# Reading an interface: nanobody variants against acetolactate synthase

## The starting design

The starting design is a 118-residue nanobody modelled against acetolactate synthase from Alphaproteobacteria. The target sequence may represent just one domain of the enzyme.

Target: MTERLTIHFTPAEGAVLRMLGLVERRGYLLRHVTMKEDGGTASLVIDVEPRDSGRRVEVVAQQLGRLIDVNSVNLATPDAGSFS

Starting nanobody: EVQLVESGGGLVQPGGSLTLSCAASGSDLSFRKMAWYRQAPGKKRELVAGITDQGDTEYMDSVKGRFTISRDNAKNSVYLQMNSLRAEDTAVYYCAAGAIGGYGYSYWGQGTLVTVSS

This is the structural model for those sequences.
Amino acid sequence: MTERLTIHFTPAEGAVLRMLGLVERRGYLLRHVTMKEDGGTASLVIDVEPRDSGRRVEVVAQQLGRLIDVNSVNLATPDAGSFS
Amino acid sequence: EVQLVESGGGLVQPGGSLTLSCAASGSDLSFRKMAWYRQAPGKKRELVAGITDQGDTEYMDSVKGRFTISRDNAKNSVYLQMNSLRAEDTAVYYCAAGAIGGYGYSYWGQGTLVTVSS
């Protein structure tokens, strides 16, 4: 089950590594990572799969959302019309 | 619901100083991350400085040593001391607060304009 995290953030030293490390420490496999930077802001799109059942991607999103660098985190499923 | 009101913006000469204030109402800021963002014409809004609920701070590189973020939880307020201002610092400055259990900054002020005129 692949979940998509879209993170809007301000790039700073170590920001991407900090976010990726947080996701992995919460028990997710990183399947695809894309970064896009525009004029001092950035987005990071991460496709993740849980290592085992019972993990909730909302917990990871909340933990990412506590980071100072992170403006917002959006959760998506493979169906573009669903958000939850 | 949290309402944030910024003040302290204005016109200042290069090398000058301003203190921005952000007063919150409707909810306690004590457990929320807080930040100042700015948006210059033609640019995306960017983080200037942030402070965690525990007082840890981060600054964008271009303002390190010139700007200081602080919070006063008893006054439900956050501040940005801006020193050695430059023309590049001209922007609308926004106060932002994280929601408890949320996914980033959920509450925003309407902004205060800072103009640094040479």

Residues are numbered sequentially along each chain, without an antibody scheme. Every structure and effect on binding here is a computed estimate, plausible but unmeasured.

The nanobody sits across a stretch of the target that runs from a helix (Ala61, Gln62, Gly65, Arg66) through a loop (Leu67 to Val70) into a strand (Asn71 to Leu75). Lys33 of CDR1 reaches the target backbone where helix meets loop, and CDR2 lies against target Ile68. CDR3 follows the strand, anchored by Tyr103 and Tyr105. From the framework, Tyr37 touches target Asn71, Leu47 touches target Thr10 and Ile68, and Lys44 forms a salt bridge with target Asp38.

Each variant is built on, and compared with, the best design so far, called the baseline. Mutations are always in the nanobody.

## Asp53→Phe and Gly102→Asn

Asp53 in CDR2 grazes target Arg66, while Gly102 in CDR3 lightly touches target Gln62 and Gly65. With Asp53→Phe and Gly102→Asn, predicted binding suffers badly. No reliable pose emerges. Either larger side chain might disturb the fit against the helix, but their effects cannot be separated.

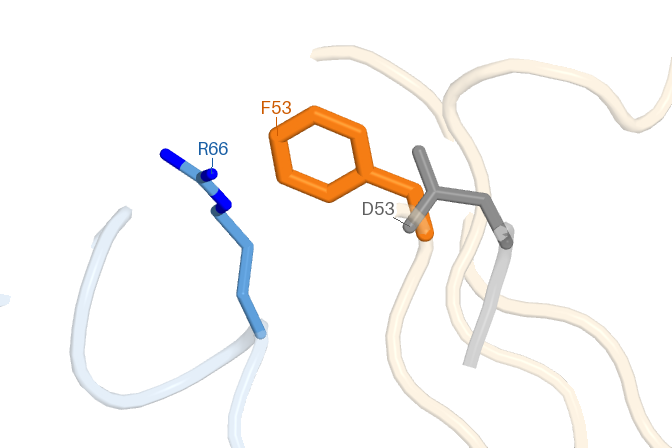
Asp53→Phe beside target Arg66, with the old side chain in gray, the new one in orange and the target in blue. Here and below, any dashes link polar atoms that lie close in one sampled model; the text counts only contacts that most of the models share.

## Gly50→Tyr

Gly50→Tyr puts a large ring at a CDR2 position that only brushes target Ile68. The modelled interaction loses much of its strength, and the nanobody's placement becomes uncertain. There is probably too little room for a ring beside the target loop.

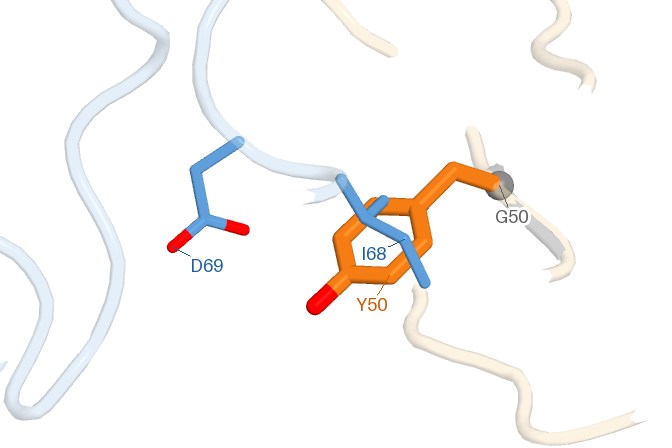
Gly50→Tyr overlaid on the baseline pose, with target Ile68 and Asp69.

## Lys33→Tyr and Thr57→Ile

Lys33 hydrogen-bonds to the backbone of target Gly65, Leu67 and Val70 and rests against Arg66. Thr57 in CDR2 skims target Ile68. Modelling suggests that Lys33→Tyr with Thr57→Ile greatly loosens binding, leaving no trustworthy pose. Tyrosine cannot reproduce lysine's hydrogen bonding, a likely cause, although Thr57→Ile may contribute.

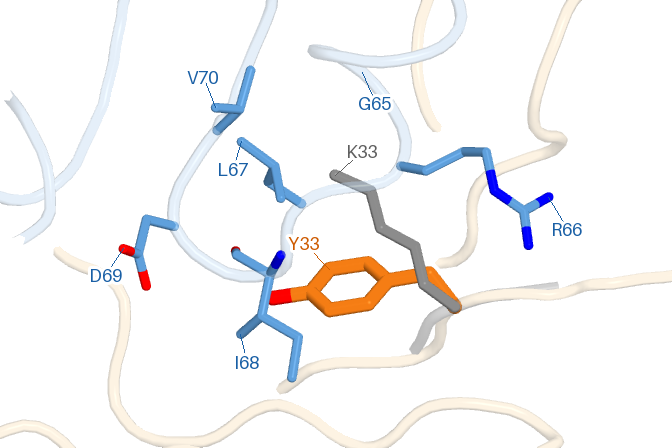
Lys33→Tyr superimposed on the baseline pose, with target residues Gly65 through Val70.

## Lys33→Arg and Glu58→Gln

Lys33→Arg keeps a positive charge facing the target backbone. Glu58→Gln neutralizes a CDR2 residue that lies against target Ile68, near Asp69. The predicted verdict is a severely impaired binder, with no dependable pose. Arginine's broad, flat tip may not fit where lysine's compact one does, though this pair does not isolate it.

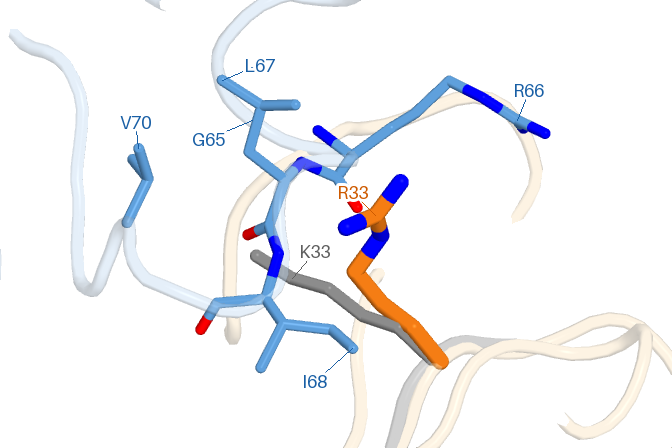
Lys33→Arg overlaid on the baseline pose, with target Gly65, Arg66, Leu67, Ile68 and Val70.

## Ile51→Trp and Tyr105→Gln

Ile51 in CDR2 has only marginal contact with target Ile68. Tyr105 hydrogen-bonds to the backbone of target Ile68, lies against Val70 and Asn71, and pairs its own backbone with that of Asn71. Together, Ile51→Trp and Tyr105→Gln sharply compromise predicted affinity. The pose is unresolved; losing the tyrosine ring, crowding CDR2 with tryptophan, or both could be responsible.

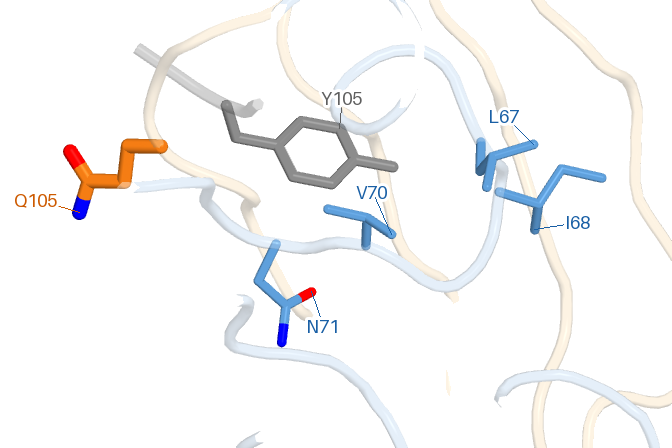
Tyr105→Gln with target Leu67, Ile68, Val70 and Asn71.

## Gly102→Thr

Gly102→Thr changes only the glycine that skims target Gln62 and Gly65. It makes for a worse predicted binder, and one that cannot be placed with confidence. Since glycine touches so little, its value probably lies in its small size or in backbone angles that a branched residue resists.

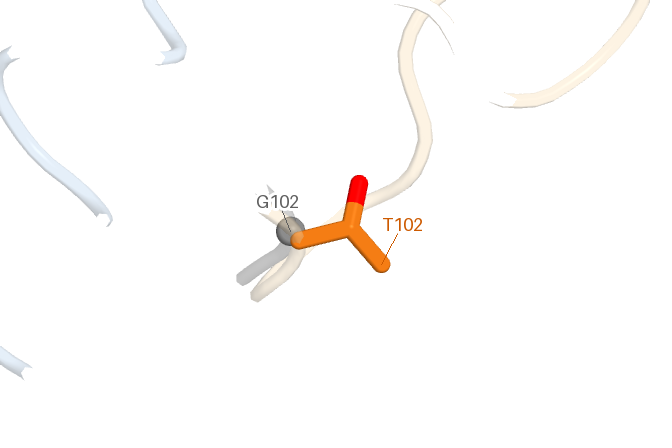
Gly102→Thr, with no target residue close enough to draw.

## Gln54→Asp

Gln54 in CDR2 has no consistent contact with the target. With Gln54→Asp, predicted binding improves, and this variant becomes the baseline. Aspartate makes no consistent contact either, so contacts do not explain the gain. Longer-range attraction to target Arg66 is one possibility.

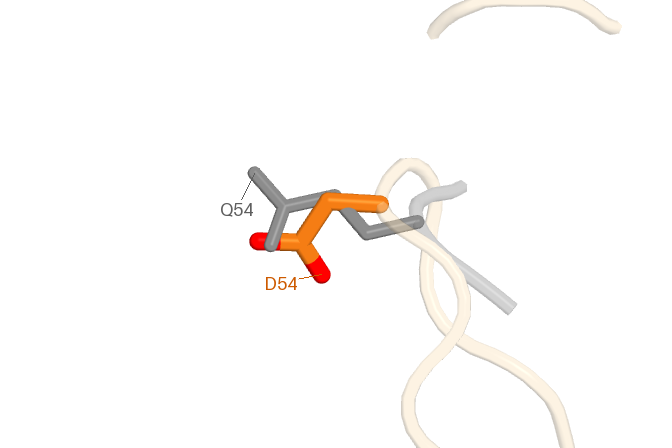
Gln54→Asp, with no target residue within drawing distance.

## Tyr105→His

Tyr105→His puts a smaller ring where tyrosine lies against target Ile68 and Val70 and hydrogen-bonds to the backbone of Ile68 and Asn71. The computed interaction is far weaker than the baseline's, and no convincing pose remains. Histidine probably lacks the reach to replace tyrosine's hydroxyl at the target backbone.

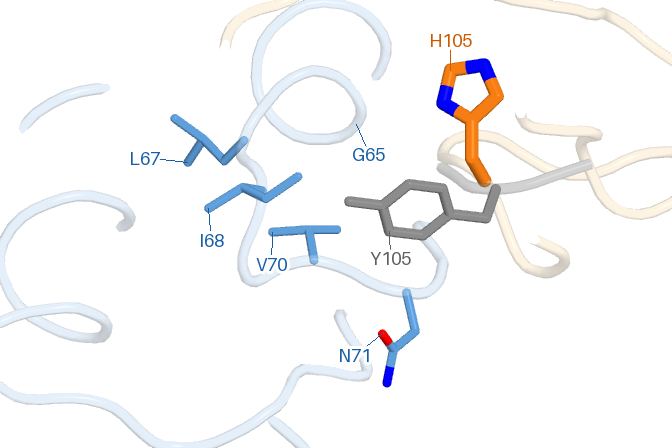
Tyr105→His with target Gly65, Leu67, Ile68, Val70 and Asn71.

## Gly50→Ile

Gly50→Ile adds a branched hydrophobic side chain where glycine just reaches target Ile68. The prediction suggests much looser binding, with no settled pose. Tyrosine fares similarly here, which points to a lack of space, even for a side chain chemically suited to its neighbor.

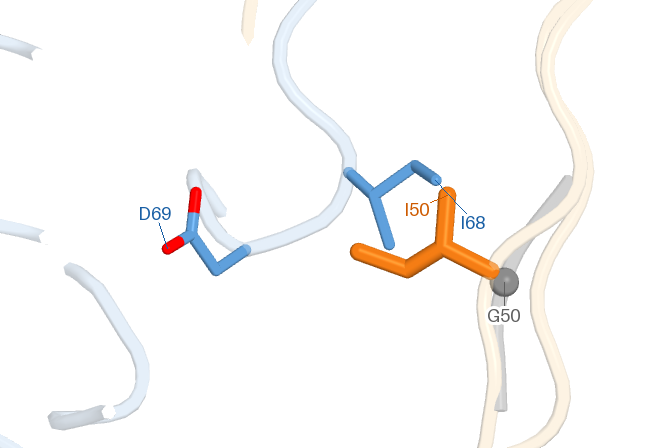
Gly50→Ile superimposed on the baseline pose, with target Ile68 and Asp69.

## Glu58→Leu

The nanobody's Glu58 rests on target Ile68, with its negative charge close to that of target Asp69. Glu58→Leu is predicted to give an improved binder and joins Gln54→Asp in the baseline. Leucine contacts both target residues, and framework Met60 now meets target Thr10. The likely benefit is relief of charge repulsion combined with better hydrophobic cover for the loop.

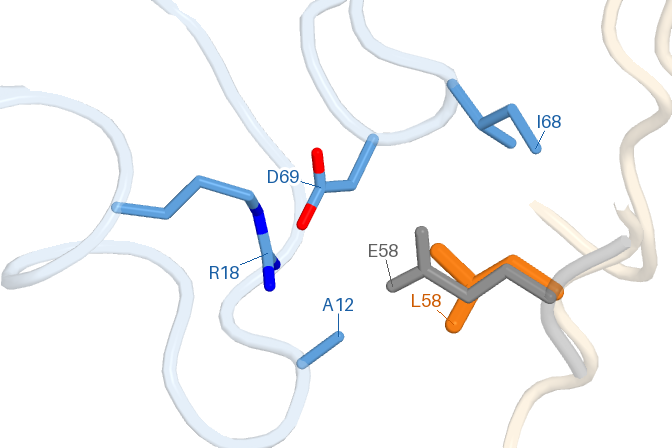
Glu58→Leu with target Ala12, Arg18, Ile68 and Asp69.

## Gly104→His and Tyr105→Phe

Gly104 lightly touches target Gly65, Val70, Asn71 and Ser72. Tyr105 lies against target Ile68, Val70 and Asn71, with its hydroxyl bonded to the Ile68 backbone. Gly104→His with Tyr105→Phe heavily compromises predicted affinity, and the pose is uncertain. Phenylalanine lacks the hydroxyl and histidine may crowd the strand; either could matter.

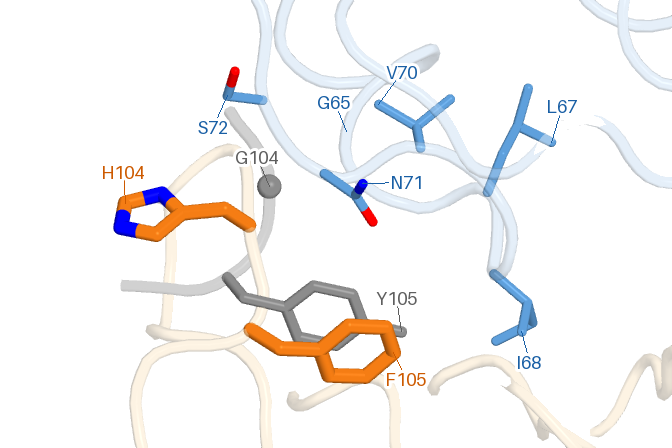
Tyr105→Phe and Gly104→His with target Gly65, Leu67, Ile68, Val70, Asn71 and Ser72.

## Gly102→Tyr and Tyr105→Asp

Gly102→Tyr enlarges the residue beside target Gln62 and Gly65, while Tyr105→Asp replaces the ring on the target loop with a short acid. The pair makes for a far worse predicted binder without a reliable pose. Both positions are sensitive when mutated alone, so both may contribute.

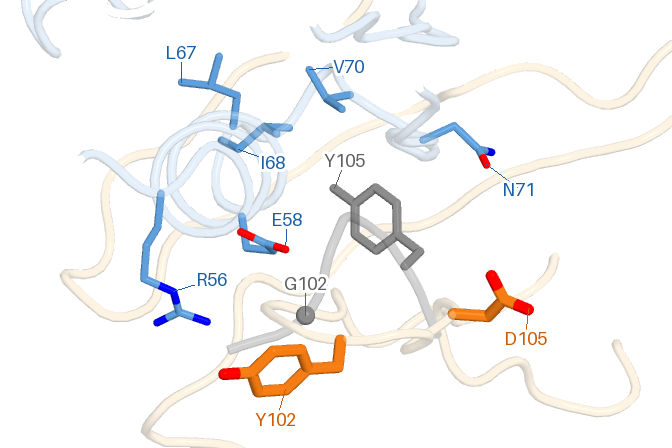
Gly102→Tyr and Tyr105→Asp overlaid on the baseline pose, with the target's Arg56, Glu58, Leu67, Ile68, Val70 and Asn71.

## Asp56→Gln and Gly102→Pro

Asp56 in CDR2 brushes target Ile68, and Gly102 skims the target helix. With Asp56→Gln and Gly102→Pro, predicted binding suffers greatly. Gln56 keeps its light contact, but Pro102 has no steady one. Its neighbors also lose backbone hydrogen bonds, from Gly101 to target Gln62 and from Tyr103 to target Val73. This suggests that proline distorts CDR3, although Asp56→Gln cannot be excluded.

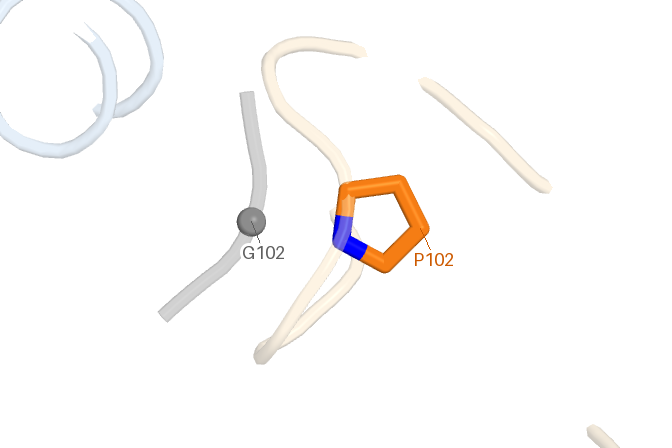
Gly102→Pro, with no target residue near enough to show.

## Asp28→Ile and Arg32→Ser

Neither Asp28 nor Arg32, both in CDR1, touches the target consistently. With Asp28→Ile and Arg32→Ser, the modelled interaction gains strength, and both mutations enter the baseline. Ser32 settles against target Arg66, Ile28 makes no steady contact, and Tyr103 loses touch with target Leu75. Removing a bulky positive residue near the target's arginine plausibly helps, but neither mutation is tested alone.

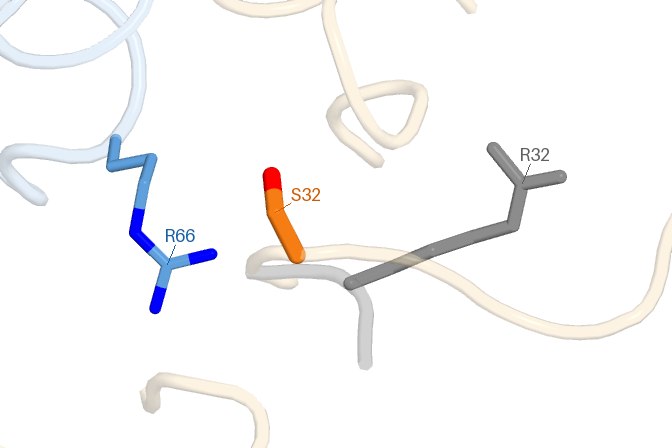
Arg32→Ser beside target Arg66.

## Gly98→Thr and Tyr103→Pro

Gly98 in CDR3 has no lasting target contact. Tyr103 lies against target Ala61, Gln62 and Val73 and pairs its backbone with that of Val73. The modelled complex suggests that Gly98→Thr with Tyr103→Pro loosens binding.

Thr98 grazes target Gly65, and Pro103 keeps the backbone bond but loses the ring's packing. Lys33 gains contact with target Leu67, while Ser32 leaves target Arg66 and Gly101 loses its bond to target Gln62. The missing ring is a plausible contributor.

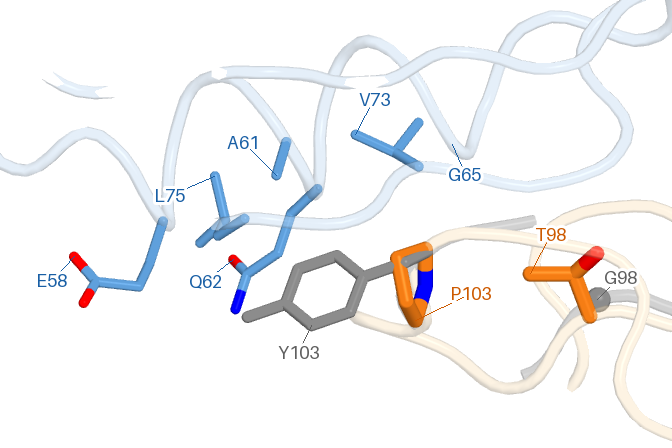
Tyr103→Pro and Gly98→Thr with the target's Glu58, Ala61, Gln62, Gly65, Val73 and Leu75.

## Tyr103→Ile

Tyr103→Ile exchanges the ring against target Ala61, Gln62 and Val73 for a branched aliphatic group. The computed verdict is an impaired binder. Isoleucine keeps the same partners and the backbone bond, so these alone do not explain the loss. A broad ring may cover the surface between helix and strand more fully.

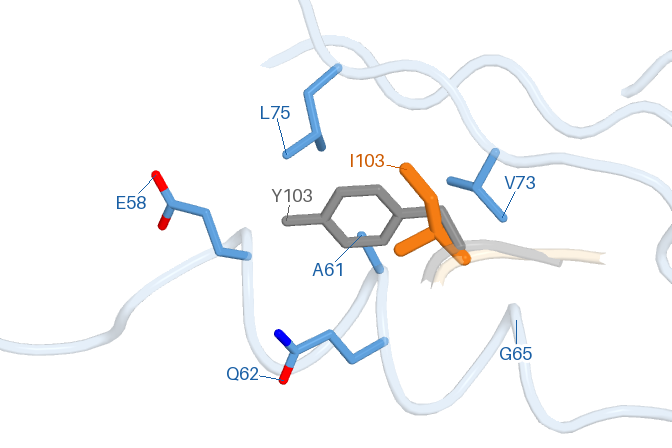
Tyr103→Ile with the target's Glu58, Ala61, Gln62, Gly65, Val73 and Leu75.

## Asp53→Ser

In the current baseline, Asp53 forms a salt bridge with target Arg66. The Asp53→Ser mutation leaves predicted affinity about the same, and the baseline keeps aspartate. Ser53 has no steady contact, and Ser32 also parts from target Arg66. The bridge probably adds little net stability, as is common when water competes for charged groups.

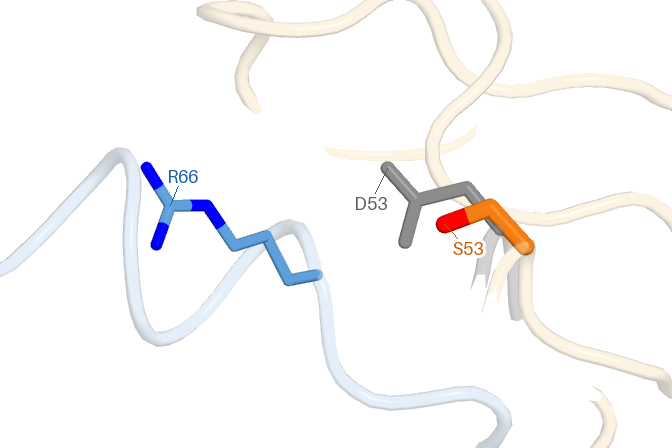
Asp53→Ser beside target Arg66.

## Gly101→Glu and Gly104→Gln

The Gly101 backbone hydrogen-bonds to target Gln62, and Gly104 skims target Gly65 and Val70 through Ser72. Gly101→Glu with Gly104→Gln makes for a worse predicted binder. Gln104 now rests on target Ser72 and Tyr103 regains target Leu75, but Glu101 merely brushes target Gln62, and Ser32 loses target Arg66. The added packing apparently does not repay the lost interactions or glycine's flexibility.

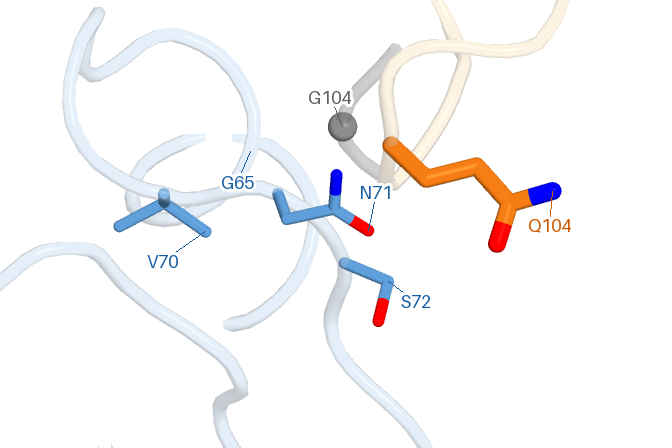
Gly104→Gln with target Gly65, Val70, Asn71 and Ser72.

## Gly101→Pro and Tyr105→Arg

Gly101→Pro constrains the backbone that bonds to target Gln62. Tyr105→Arg replaces the side chain that bonds to target Ile68 and rests on Val70 and Asn71. Predicted binding suffers severely, and no credible pose is found. Proline may bend CDR3, and flexible arginine is probably a poor substitute for tyrosine's ring and hydroxyl.

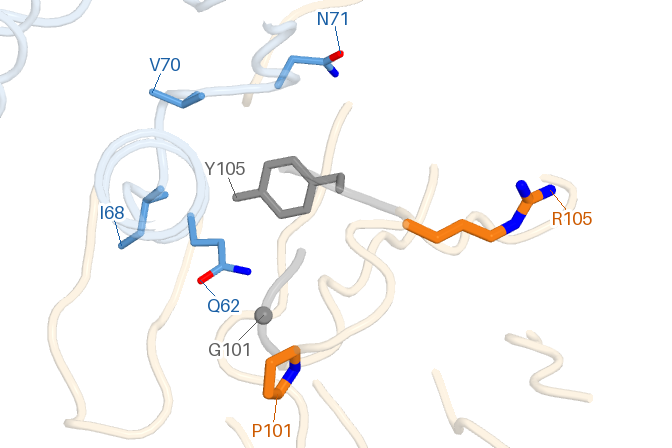
Tyr105→Arg and Gly101→Pro overlaid on the baseline pose, with target Gln62, Ile68, Val70 and Asn71.

## The resulting design

The best design overall carries Asp28→Ile, Arg32→Ser, Gln54→Asp and Glu58→Leu. It is predicted to bind far better than the start, and its interface is modelled with confidence.

Final nanobody: EVQLVESGGGLVQPGGSLTLSCAASGSILSFSKMAWYRQAPGKKRELVAGITDDGDTLYMDSVKGRFTISRDNAKNSVYLQMNSLRAEDTAVYYCAAGAIGGYGYSYWGQGTLVTVSS

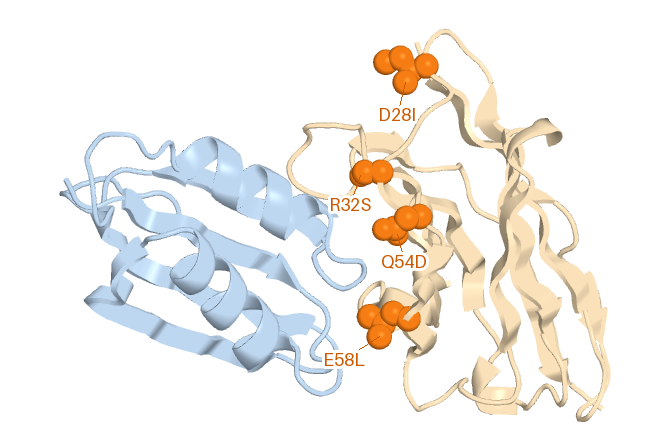
The whole final complex, with the target in pale blue, the nanobody in pale orange and side chains that differ from the start as orange spheres.

## What this target wants from a binder

The predictions favor a binder that satisfies the target's exposed backbone from Gly65 to Val73. In the nanobody, that means a compact positive tip at Lys33, a ring with a hydroxyl at Tyr105, and a broad aromatic side chain at Tyr103. Single mutations support both tyrosines, whereas the case for lysine rests on its contacts and on paired mutations.

Around this core, they favor hydrophobic leucine at binder position 58, against target Ile68 and Asp69. They also favor small, neutral Ser32 beside target Arg66, tested only together with Ile28, and Asp54, for reasons that remain unclear. Binder position 53 accepts aspartate or serine about equally.

The predictions argue against an acid facing target Asp69, bulk at binder Gly50, and replacing binder Gly102. Gly101 and Gly104 also seem best kept, though that evidence comes only from pairs. These glycines touch little of the target, but they probably supply the room and backbone shape that let their neighbors fit.